The target, a DUF1059 domain-containing protein from Rhodococcus, has this sequence: MLAKPCEQAQNCDMKHTMSDDELRRAIREIQDRAHDARKRGDDVAAEELDRTVRGYQEQMMQRL

The starting binder is an antibody Fv with these chains: VH: QVQLVQSGAEVKKPGSSVKVSCKASGGNFSQSLMHWVRQAPGQGLEWMGGIIPDFGLIDYNQRFKGRVTITADESTSTAYMELSSLRSEDTAVYYCARAEKSENDVTYVAYWGQGTLVTVSS VL: DIVMTQTPLSLSVTPGQPASISCRSSQSLVNSLGINLLHWYLQKPGQSPQLLIYFASTRGSGVPDRFSGSGSGTDFTLKISRVEAEDVGVYYCMQMIGTPQTFGQGTKLEIK

Predicted structure:
């Protein structure tokens, strides 16, 4: 059975609910969205997306 | 098969910097979890920090107050630790180490390099 | 910082006799999955540390079964059922639940 993305965000427990692979995919996707936001000049959206990336990066750091 | 090979011993003067390299073979370096640990002569082990190379995510032991810089070069599968403003009490063997991961993505340090002696003397 | 306290700090054992080393942490080492993030290493004279036990009780690859680990939470024990000459060195416990990661002071094992 394939793991589903965390589409129902209010039920996402930040403790070990995402695999390393899921975290890496999420970071890459959101970084791409932040890049696109900067290209169109939407710095507010880019900063919000950067904060989300930082949150996932902090989860990955707990794996150290 | 994971192997970690470190650069050779160094003798340094107080106030200078040292950069120790750790070349990894085997496994996926970019997604690995690499640690640096030091051991002063006759003393125990002290964790200095760690890095996840493919995002450049670094965590430092704050005891070193910004004197340590940990980096990685994915193209050469090499991790680096640089310690600046050296003092005589920084004389130690410096180890790189690599964590292994369980099925639950919980890690433990499993593989160690051979160590690099850094001597800081006036 | 999580303080890791080993006892004894030095141990002299007759070959063939058992040995026991205690490691106590200042905080619980159990993560949200119920796993104890406590590991044991042996550093033989002139060598790098080598993994003995991870997650409190799981032997590393190639580690002889005379080594065993037990304990949970804050109190952990490494046991050697029958000490051999090759077991000489310094034993360290390590916690990986908190930052900075920390080691016990080490327990030096010698042959009588």
């Amino acid at each position: 059975m394939l793991a589903k993305p965390c589409e129902q965000a209010q039920n996402c427990d930040m403790k070990h609910t995402m695999s390393d692979d899921e975290l890496r995919r999420a970071i890459r996707e959101i970084q791409d969205r932040a890049h696109d936001a900067r290209k169109r000049g939407d710095d507010v959206a880019a900063e919000e997306l950067d904060r989300t990336v930082r949150g996932y990066q902090e989860q990955m750091m707990q794996r150290l | 098969q994971v192997q970690l090979v470190q650069s050779g011993a160094e003798v340094k003067k107080p106030g200078s910097s040292v950069k120790v390299s750790c070349k990894a073979s085997g496994g996926n370096f970019s997604q690995s979890l690499m640690h640096w640990v030091r051991q002063a002569p006759g003393q125990g082990l002290e964790w200095m920090g760690g890095i996840i190379p493919d995002f450049g995510l670094i965590d430092y032991n704050q005891r070193f107050k910004g004197r340590v810089t940990i980096t990685a070069d994915e193209s050469t599968s090499t991790a680096y630790m640089e310690l600046s403003s050296l003092r005589s009490e920084d004389t130690a063997v410096y180890y790189c180490a690599r964590a292994e991961k369980s099925e639950n993505d919980v890690t433990y340090v499993a593989y160690w390099g051979q160590g690099t002696l850094v001597t800081v003397s006036s | 910082d999580i303080v890791m306290t080993q006892t004894p700090l030095s141990l002299s054992v007759t070959p063939g006799q058992p040995a026991s080393i205690s490691c106590r942490s200042s905080q619980s080492l159990v993560n949200s999955l119920g796993i104890n993030l406590l590991h044991w290493y042996l550093q033989k004279p002139g060598q790098s540390p080598q993994l003995l036990i991870y997650f409190a009780s799981t032997r590393g690859s190639g580690v002889p079964d005379r080594f065993s680990g037990s304990g949970s939470g804050t109190d952990f024990t490494l046991k050697i059922s029958r000490v051999e000459a090759e077991d000489v060195g310094v034993y360290y416990c390590m916690q990986m639940i908190g930052t900075p990661q920390t080691f016990g002071q080490g327990t030096k094992l010698e042959i009588k």

Every statement here about structure or binding comes from computational prediction, not measurement. Residues are numbered sequentially along each chain shown.

The site combines a charged patch around target Asp20, Arg24 and Arg28 with a hydrophobic patch of Met60, Met61 and Leu64. In the starting design, which is the first baseline, heavy-chain Asp54 pairs with both arginines and heavy-chain Lys101 with Asp20. Heavy-chain Leu33, His35, Ile52, Phe55 and Leu57 cover the hydrophobic patch.

Introducing heavy-chain D105P lowers the predicted affinity. In CDR-H3, Asp105 hydrogen-bonds to the backbone of target Asp20, despite the nearness of their negative charges. The mutant cannot be placed reliably, but proline probably forfeits that bond and constrains the loop. Asp105 stays.

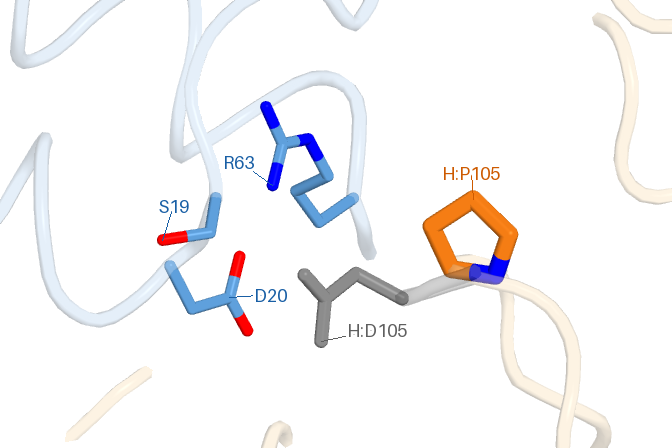
Heavy-chain D105P is overlaid on the baseline pose, with the old side chain gray, the new one orange and target Ser19, Asp20 and Arg63 blue. The close-ups each come from a single predicted structure, whose polar contacts are dashed; the description keeps to bonds found in a majority of the models.

Under heavy-chain I51E and F55G with light-chain L33I, predicted affinity moves downward. Phe55 of CDR-H2 lies against target Arg24, Ile27 and Met60, whereas Ile51 only grazes Leu64 and light-chain Leu33 meets His16. The new contacts are uncertain. Removing the aromatic ring is a plausible cost, though the replacements are not tested separately, and none is kept.

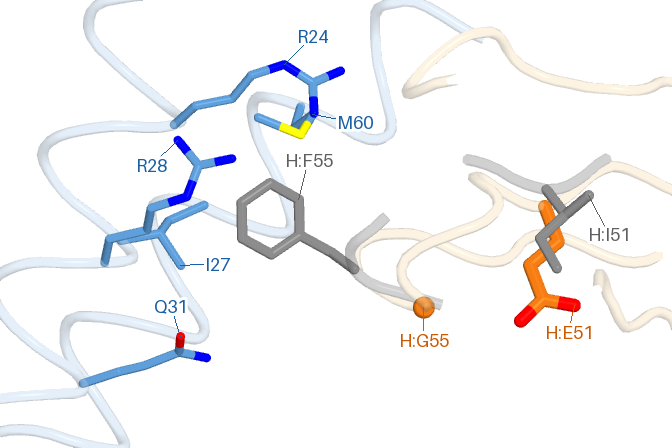
Heavy-chain F55G and I51E are overlaid on the baseline pose near target Arg24, Ile27 and Met60.

The modelled interaction suffers in the mutant carrying heavy-chain L33D, I51L and D54I, and the baseline stands. No dependable pose emerges, but the chemistry suggests two mismatches. An acid replaces the leucine resting on target Arg63 and Leu64, and a hydrocarbon replaces the acid paired with Arg24 and Arg28.

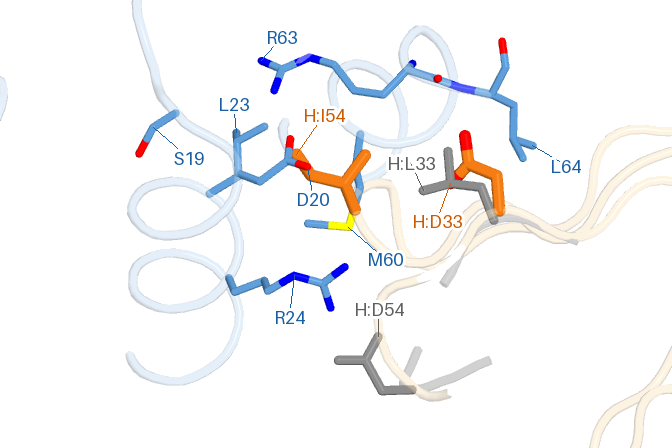
Heavy-chain D54I and L33D are overlaid on the baseline pose near target Arg24, Arg63 and Leu64.

Modelling heavy-chain F55Y and K101S with light-chain I97L suggests far poorer binding. Serine cannot reproduce the salt bridge from Lys101 to target Asp20, and tyrosine adds a hydroxyl to a ring beside target Ile27 and Met60. Ile97 has no stable contact to lose. Either heavy-chain replacement could contribute, but the mutant's placement is unresolved. All three are dropped.

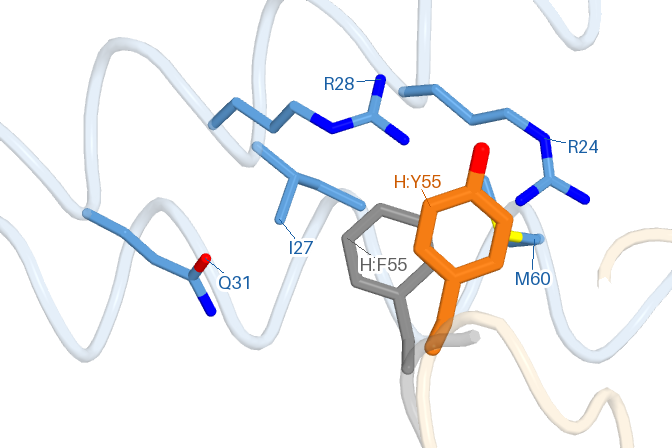
Heavy-chain F55Y is overlaid on the baseline pose near target Arg24, Ile27 and Met60.

For heavy-chain L33P, the predicted change in binding is an increase. Leucine at this CDR-H1 position touches target Arg63 and Leu64. Proline retains only Leu64, while heavy-chain Phe55 gains contact with target Arg28. The compact, nonpolar ring may steady the loop and seat the binder better. This mutant becomes the baseline.

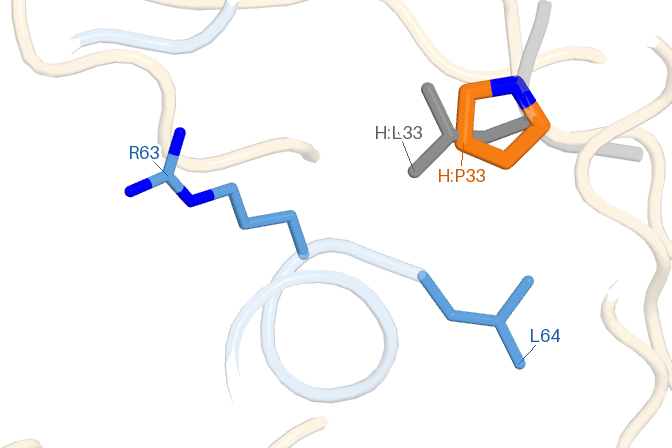
Heavy-chain L33P is shown beside target Arg63 and Leu64.

Relative to the new baseline, heavy-chain I52D is predicted to bind far worse. Ile52 of CDR-H2 sits among target Met60, Met61 and Leu64. Although the mutant has no trustworthy pose, burying a carboxylate there would probably strip it of water without offering a compensating charge. Ile52 is retained.

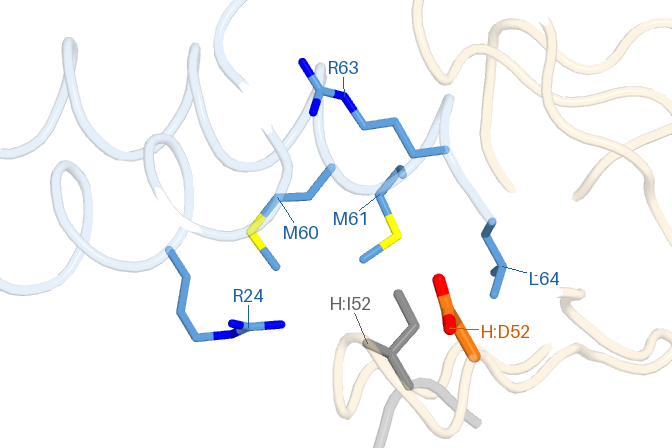
Heavy-chain I52D is shown with target Arg24, Met60, Met61, Arg63 and Leu64.

Introducing heavy-chain F55L and V109I with light-chain G98Q raises the predicted affinity. Leu55 keeps the contacts with target Arg24 and Met60 but gives up Ile27 and Arg28, and neither of the other positions steadily engages the target. Packing also lapses between heavy-chain Leu57 and target Met60, and between heavy-chain Lys101 and target Asp20. The contacts therefore do not explain the gain. All three replacements enter the baseline.

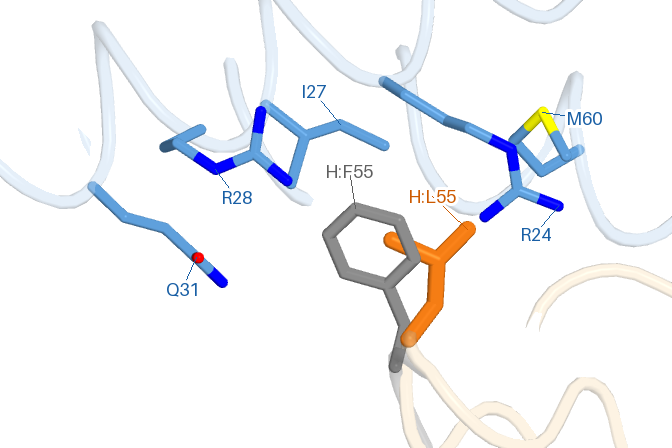
Heavy-chain F55L is shown with target Arg24, Ile27, Arg28 and Met60.

Under heavy-chain I51L and L57E with light-chain L33N, computed affinity falls sharply. Glu57 preserves leucine's contacts with target Gln57 and Met61 and adds a hydrogen bond to Gln57. Met61 gains heavy-chain Ile52 as a neighbour but loses heavy-chain Asp59. The other replaced positions make little or no contact, so a charge against methionine may cost more than the new bond returns. The set is discarded.

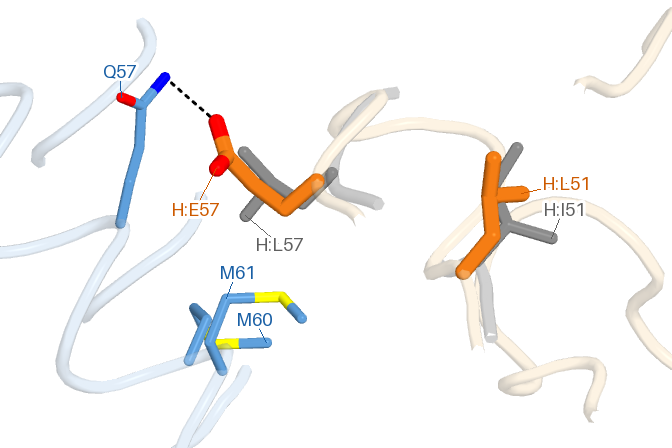
Heavy-chain L57E and I51L are shown with target Gln57, Met60 and Met61.

The predicted interaction suffers greatly with heavy-chain Q31K and D54E plus light-chain N31D. Lys31 keeps glutamine's contacts with target Arg24 and adds a salt bridge to Asp21. Glu54 reaches target Arg24 and Arg28, where Asp54 now reaches only Arg24, and light-chain position 31 stays out of steady contact. However, heavy-chain Leu55 and Asp59 lose their packing against target Arg24 and Met61, respectively, which may outweigh the added ion pairs. The baseline is unchanged.

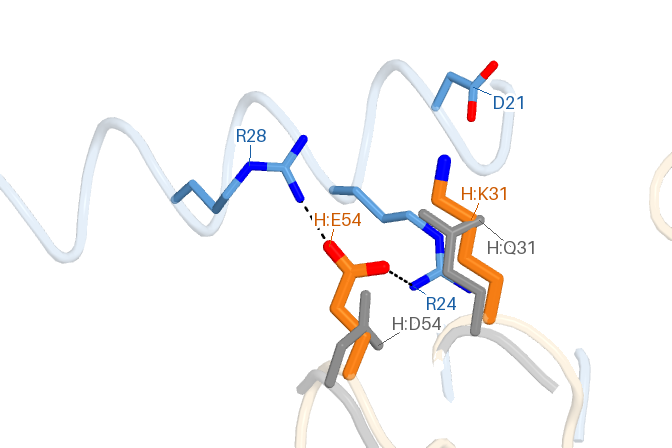
Heavy-chain Q31K and D54E are shown with target Asp21, Arg24 and Arg28.

Modelling heavy-chain Q31K, D54E and I58A suggests poorer binding. Glu54 again pairs with both target arginines, but Lys31 now brings its positive charge close to Arg24 and lacks glutamine's backbone hydrogen bond. Position 58 only brushes target Met61 before and after. Although heavy-chain Ile52 gains Met61, the Leu55 and Asp59 losses recur, hinting that the shared replacements disturb CDR-H2 packing. This mutant is also set aside.

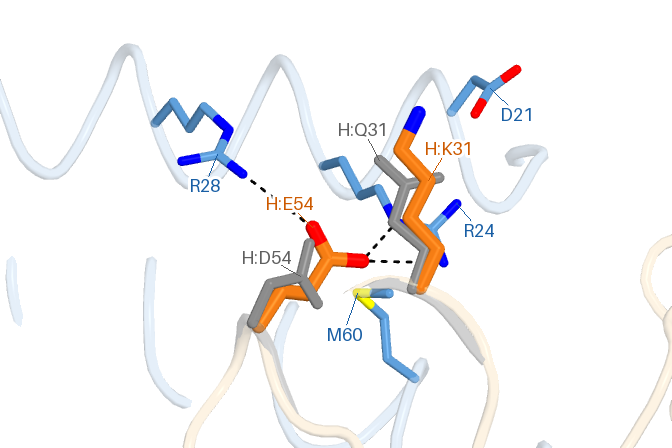
Heavy-chain D54E and Q31K are shown near target Asp21, Arg24 and Arg28, with the baseline overlaid on the mutant's pose.

For light-chain Q98G, T99F and Q101R, the predicted effect is stronger binding. In CDR-L3, Thr99 makes no lasting contact, whereas Phe99 reaches target Met61 and Leu64. Arg101 preserves glutamine's hydrogen bond to the Leu64 backbone, and position 98 returns to glycine without engaging the target. Heavy-chain Ile52 and Thr107 also gain packing against target Leu64 and Arg63, respectively. Fuller coverage of the hydrophobic patch is a likely explanation, though no replacement is isolated. All three join the baseline.

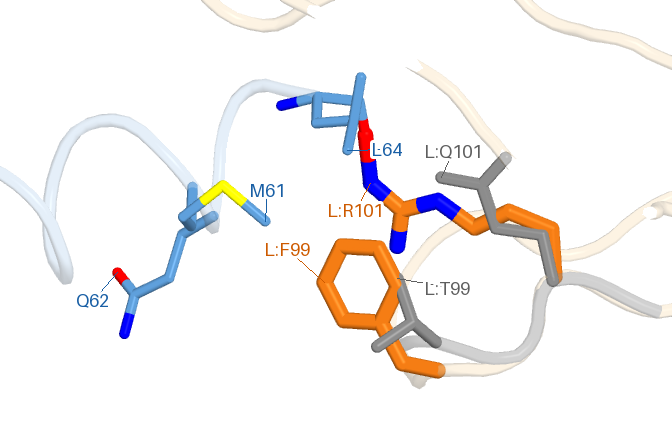
Light-chain Q101R and T99F are shown with target Met61, Gln62 and Leu64.

Relative to this baseline, heavy-chain V106A with light-chain V30L and G98Q is expected to bind about the same. None of these positions holds a steady target contact in either form. Heavy-chain Lys101 and Asp105 gain packing against target Asp20 and Ser19, respectively, without evident benefit. The replacements are not carried forward.

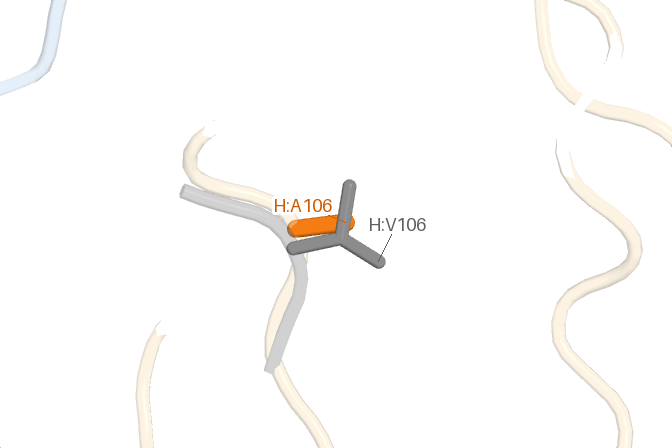
Heavy-chain V106A is shown with no target residue near enough to draw.

Introducing heavy-chain G50F greatly lowers the predicted affinity. Gly50 scarcely reaches target Leu64, while phenylalanine contacts both Met61 and Leu64. The binder shifts, however: heavy-chain Pro33 and His35 lose Leu64, and Ile52 loses Met60. A renewed salt bridge from heavy-chain Asp54 to target Arg28 does not compensate. The ring appears to crowd the space around Leu64, and glycine stays.

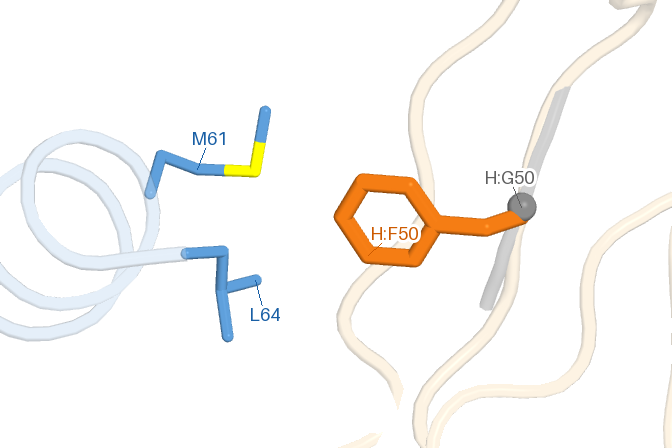
Heavy-chain G50F is shown near target Met61 and Leu64, with the baseline overlaid on the mutant's pose.

Under heavy-chain Q31E with light-chain N31D and T58N, predicted affinity hardly moves. Glu31 still lies against target Arg24 and adds a backbone hydrogen bond to it, but also approaches the negative charge of Asp21. These effects may cancel. Neither light-chain position makes a stable contact, and the baseline is kept.

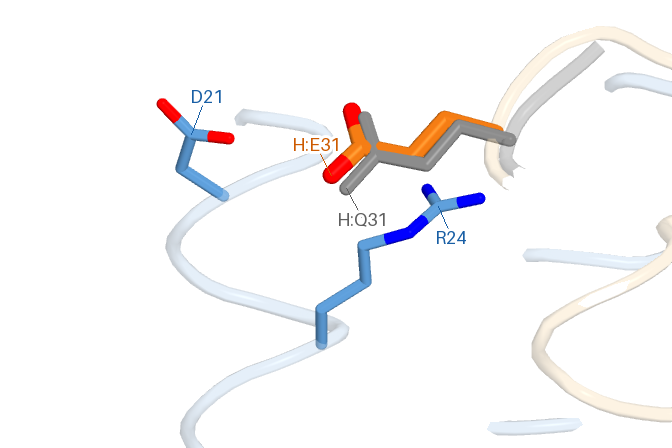
Heavy-chain Q31E is shown with target Asp21 and Arg24.

The modelled interaction suffers severely with heavy-chain D54E and T107P plus light-chain F99I. Pro107 still touches target Arg63 but loses threonine's hydrogen bond to its backbone, and Ile99 loses phenylalanine's hold on Met61 and Leu64. Glu54 keeps the salt bridge to target Arg24, yet heavy-chain Leu55 again slips off that residue, and heavy-chain Asp105 stops packing against Arg63. Any of these losses could contribute, and the mutant is rejected.

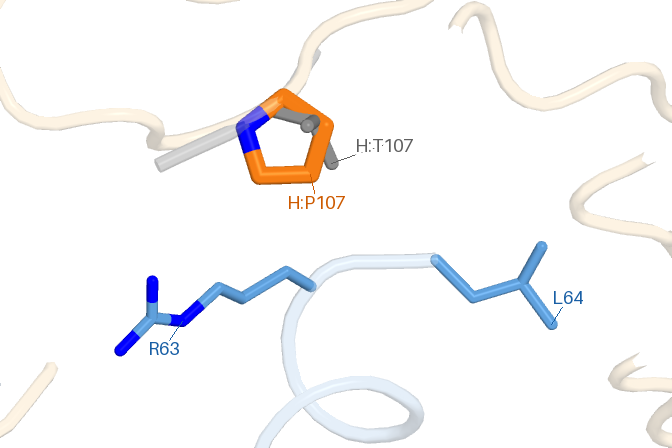
Heavy-chain T107P is shown with target Arg63 and Leu64.

Modelling heavy-chain K101E suggests weaker binding. The CDR-H3 salt bridge to target Asp20 gives way to two neighbouring negative charges. Because this is the only replacement, the result points fairly directly to the value of charge complementarity here. Lys101 remains.

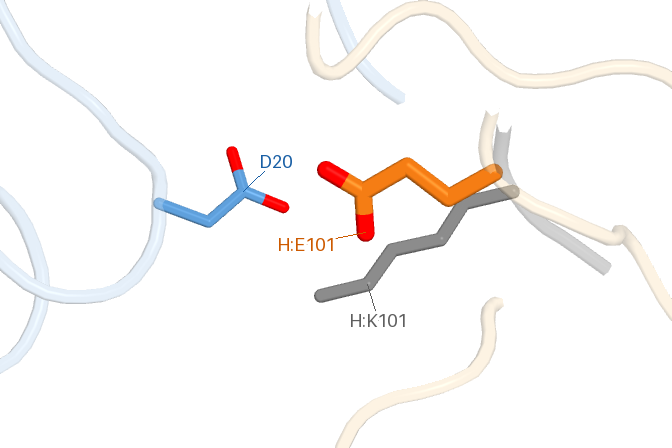
Heavy-chain K101E is shown with target Asp20.

For heavy-chain Q31K alone, essentially no change in binding is predicted. Lysine maintains the packing against target Arg24, and adds a backbone hydrogen bond to it and a salt bridge to Asp21. Competition from water may leave those bonds with little net value. The result also suggests that Q31K by itself does not account for the earlier losses in mutants containing it. Gln31 is kept.

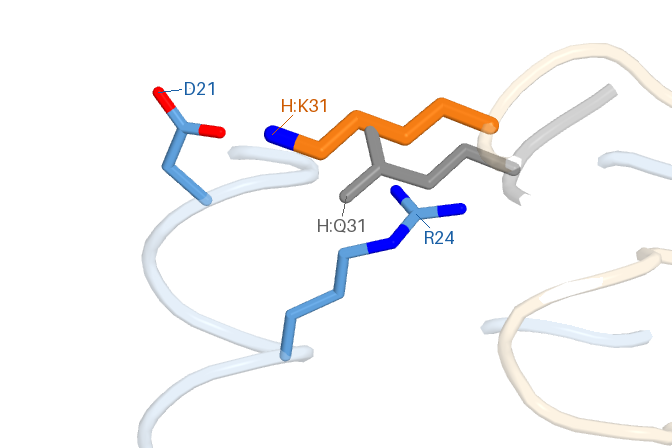
Heavy-chain Q31K is shown with target Asp21 and Arg24.

The best design overall carries heavy-chain L33P, F55L and V109I with light-chain T99F and Q101R. It has a confidently modelled interface and is predicted to bind far better than the start. Its sequence is: VH: QVQLVQSGAEVKKPGSSVKVSCKASGGNFSQSPMHWVRQAPGQGLEWMGGIIPDLGLIDYNQRFKGRVTITADESTSTAYMELSSLRSEDTAVYYCARAEKSENDVTYIAYWGQGTLVTVSS VL: DIVMTQTPLSLSVTPGQPASISCRSSQSLVNSLGINLLHWYLQKPGQSPQLLIYFASTRGSGVPDRFSGSGSGTDFTLKISRVEAEDVGVYYCMQMIGFPRTFGQGTKLEIK

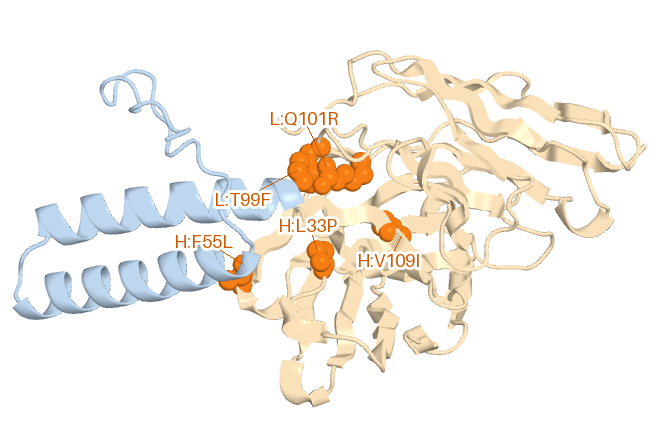
The final complex is shown with the target pale blue, the binder pale orange and the side chains that differ from the start as orange spheres.

For this target, the predictions favor close, mostly nonpolar coverage of Met60, Met61 and Leu64. Heavy-chain Pro33, His35, Ile52, Leu55 and Leu57 provide it, together with an aromatic ring at light-chain position 99. Single replacements support proline over leucine at heavy-chain position 33, a hydrophobic side chain over an acid at 52, and glycine over a bulky ring at 50.

Around that core, they favor a positive charge at heavy-chain position 101 for target Asp20 and a short acid at heavy-chain position 54 for Arg24. Every Glu54 mutant fares worse, although each carries other replacements. Hydrogen bonds to the target backbone, from heavy-chain Asp105 and Thr107 and light-chain Arg101, also appear worth preserving, while heavy-chain position 31 tolerates glutamine, glutamate or lysine. The predictions argue against new acids facing the hydrophobic patch, an acid at heavy-chain position 101, proline at the hydrogen-bonding CDR-H3 positions, and extra salt bridges gained at the expense of packing.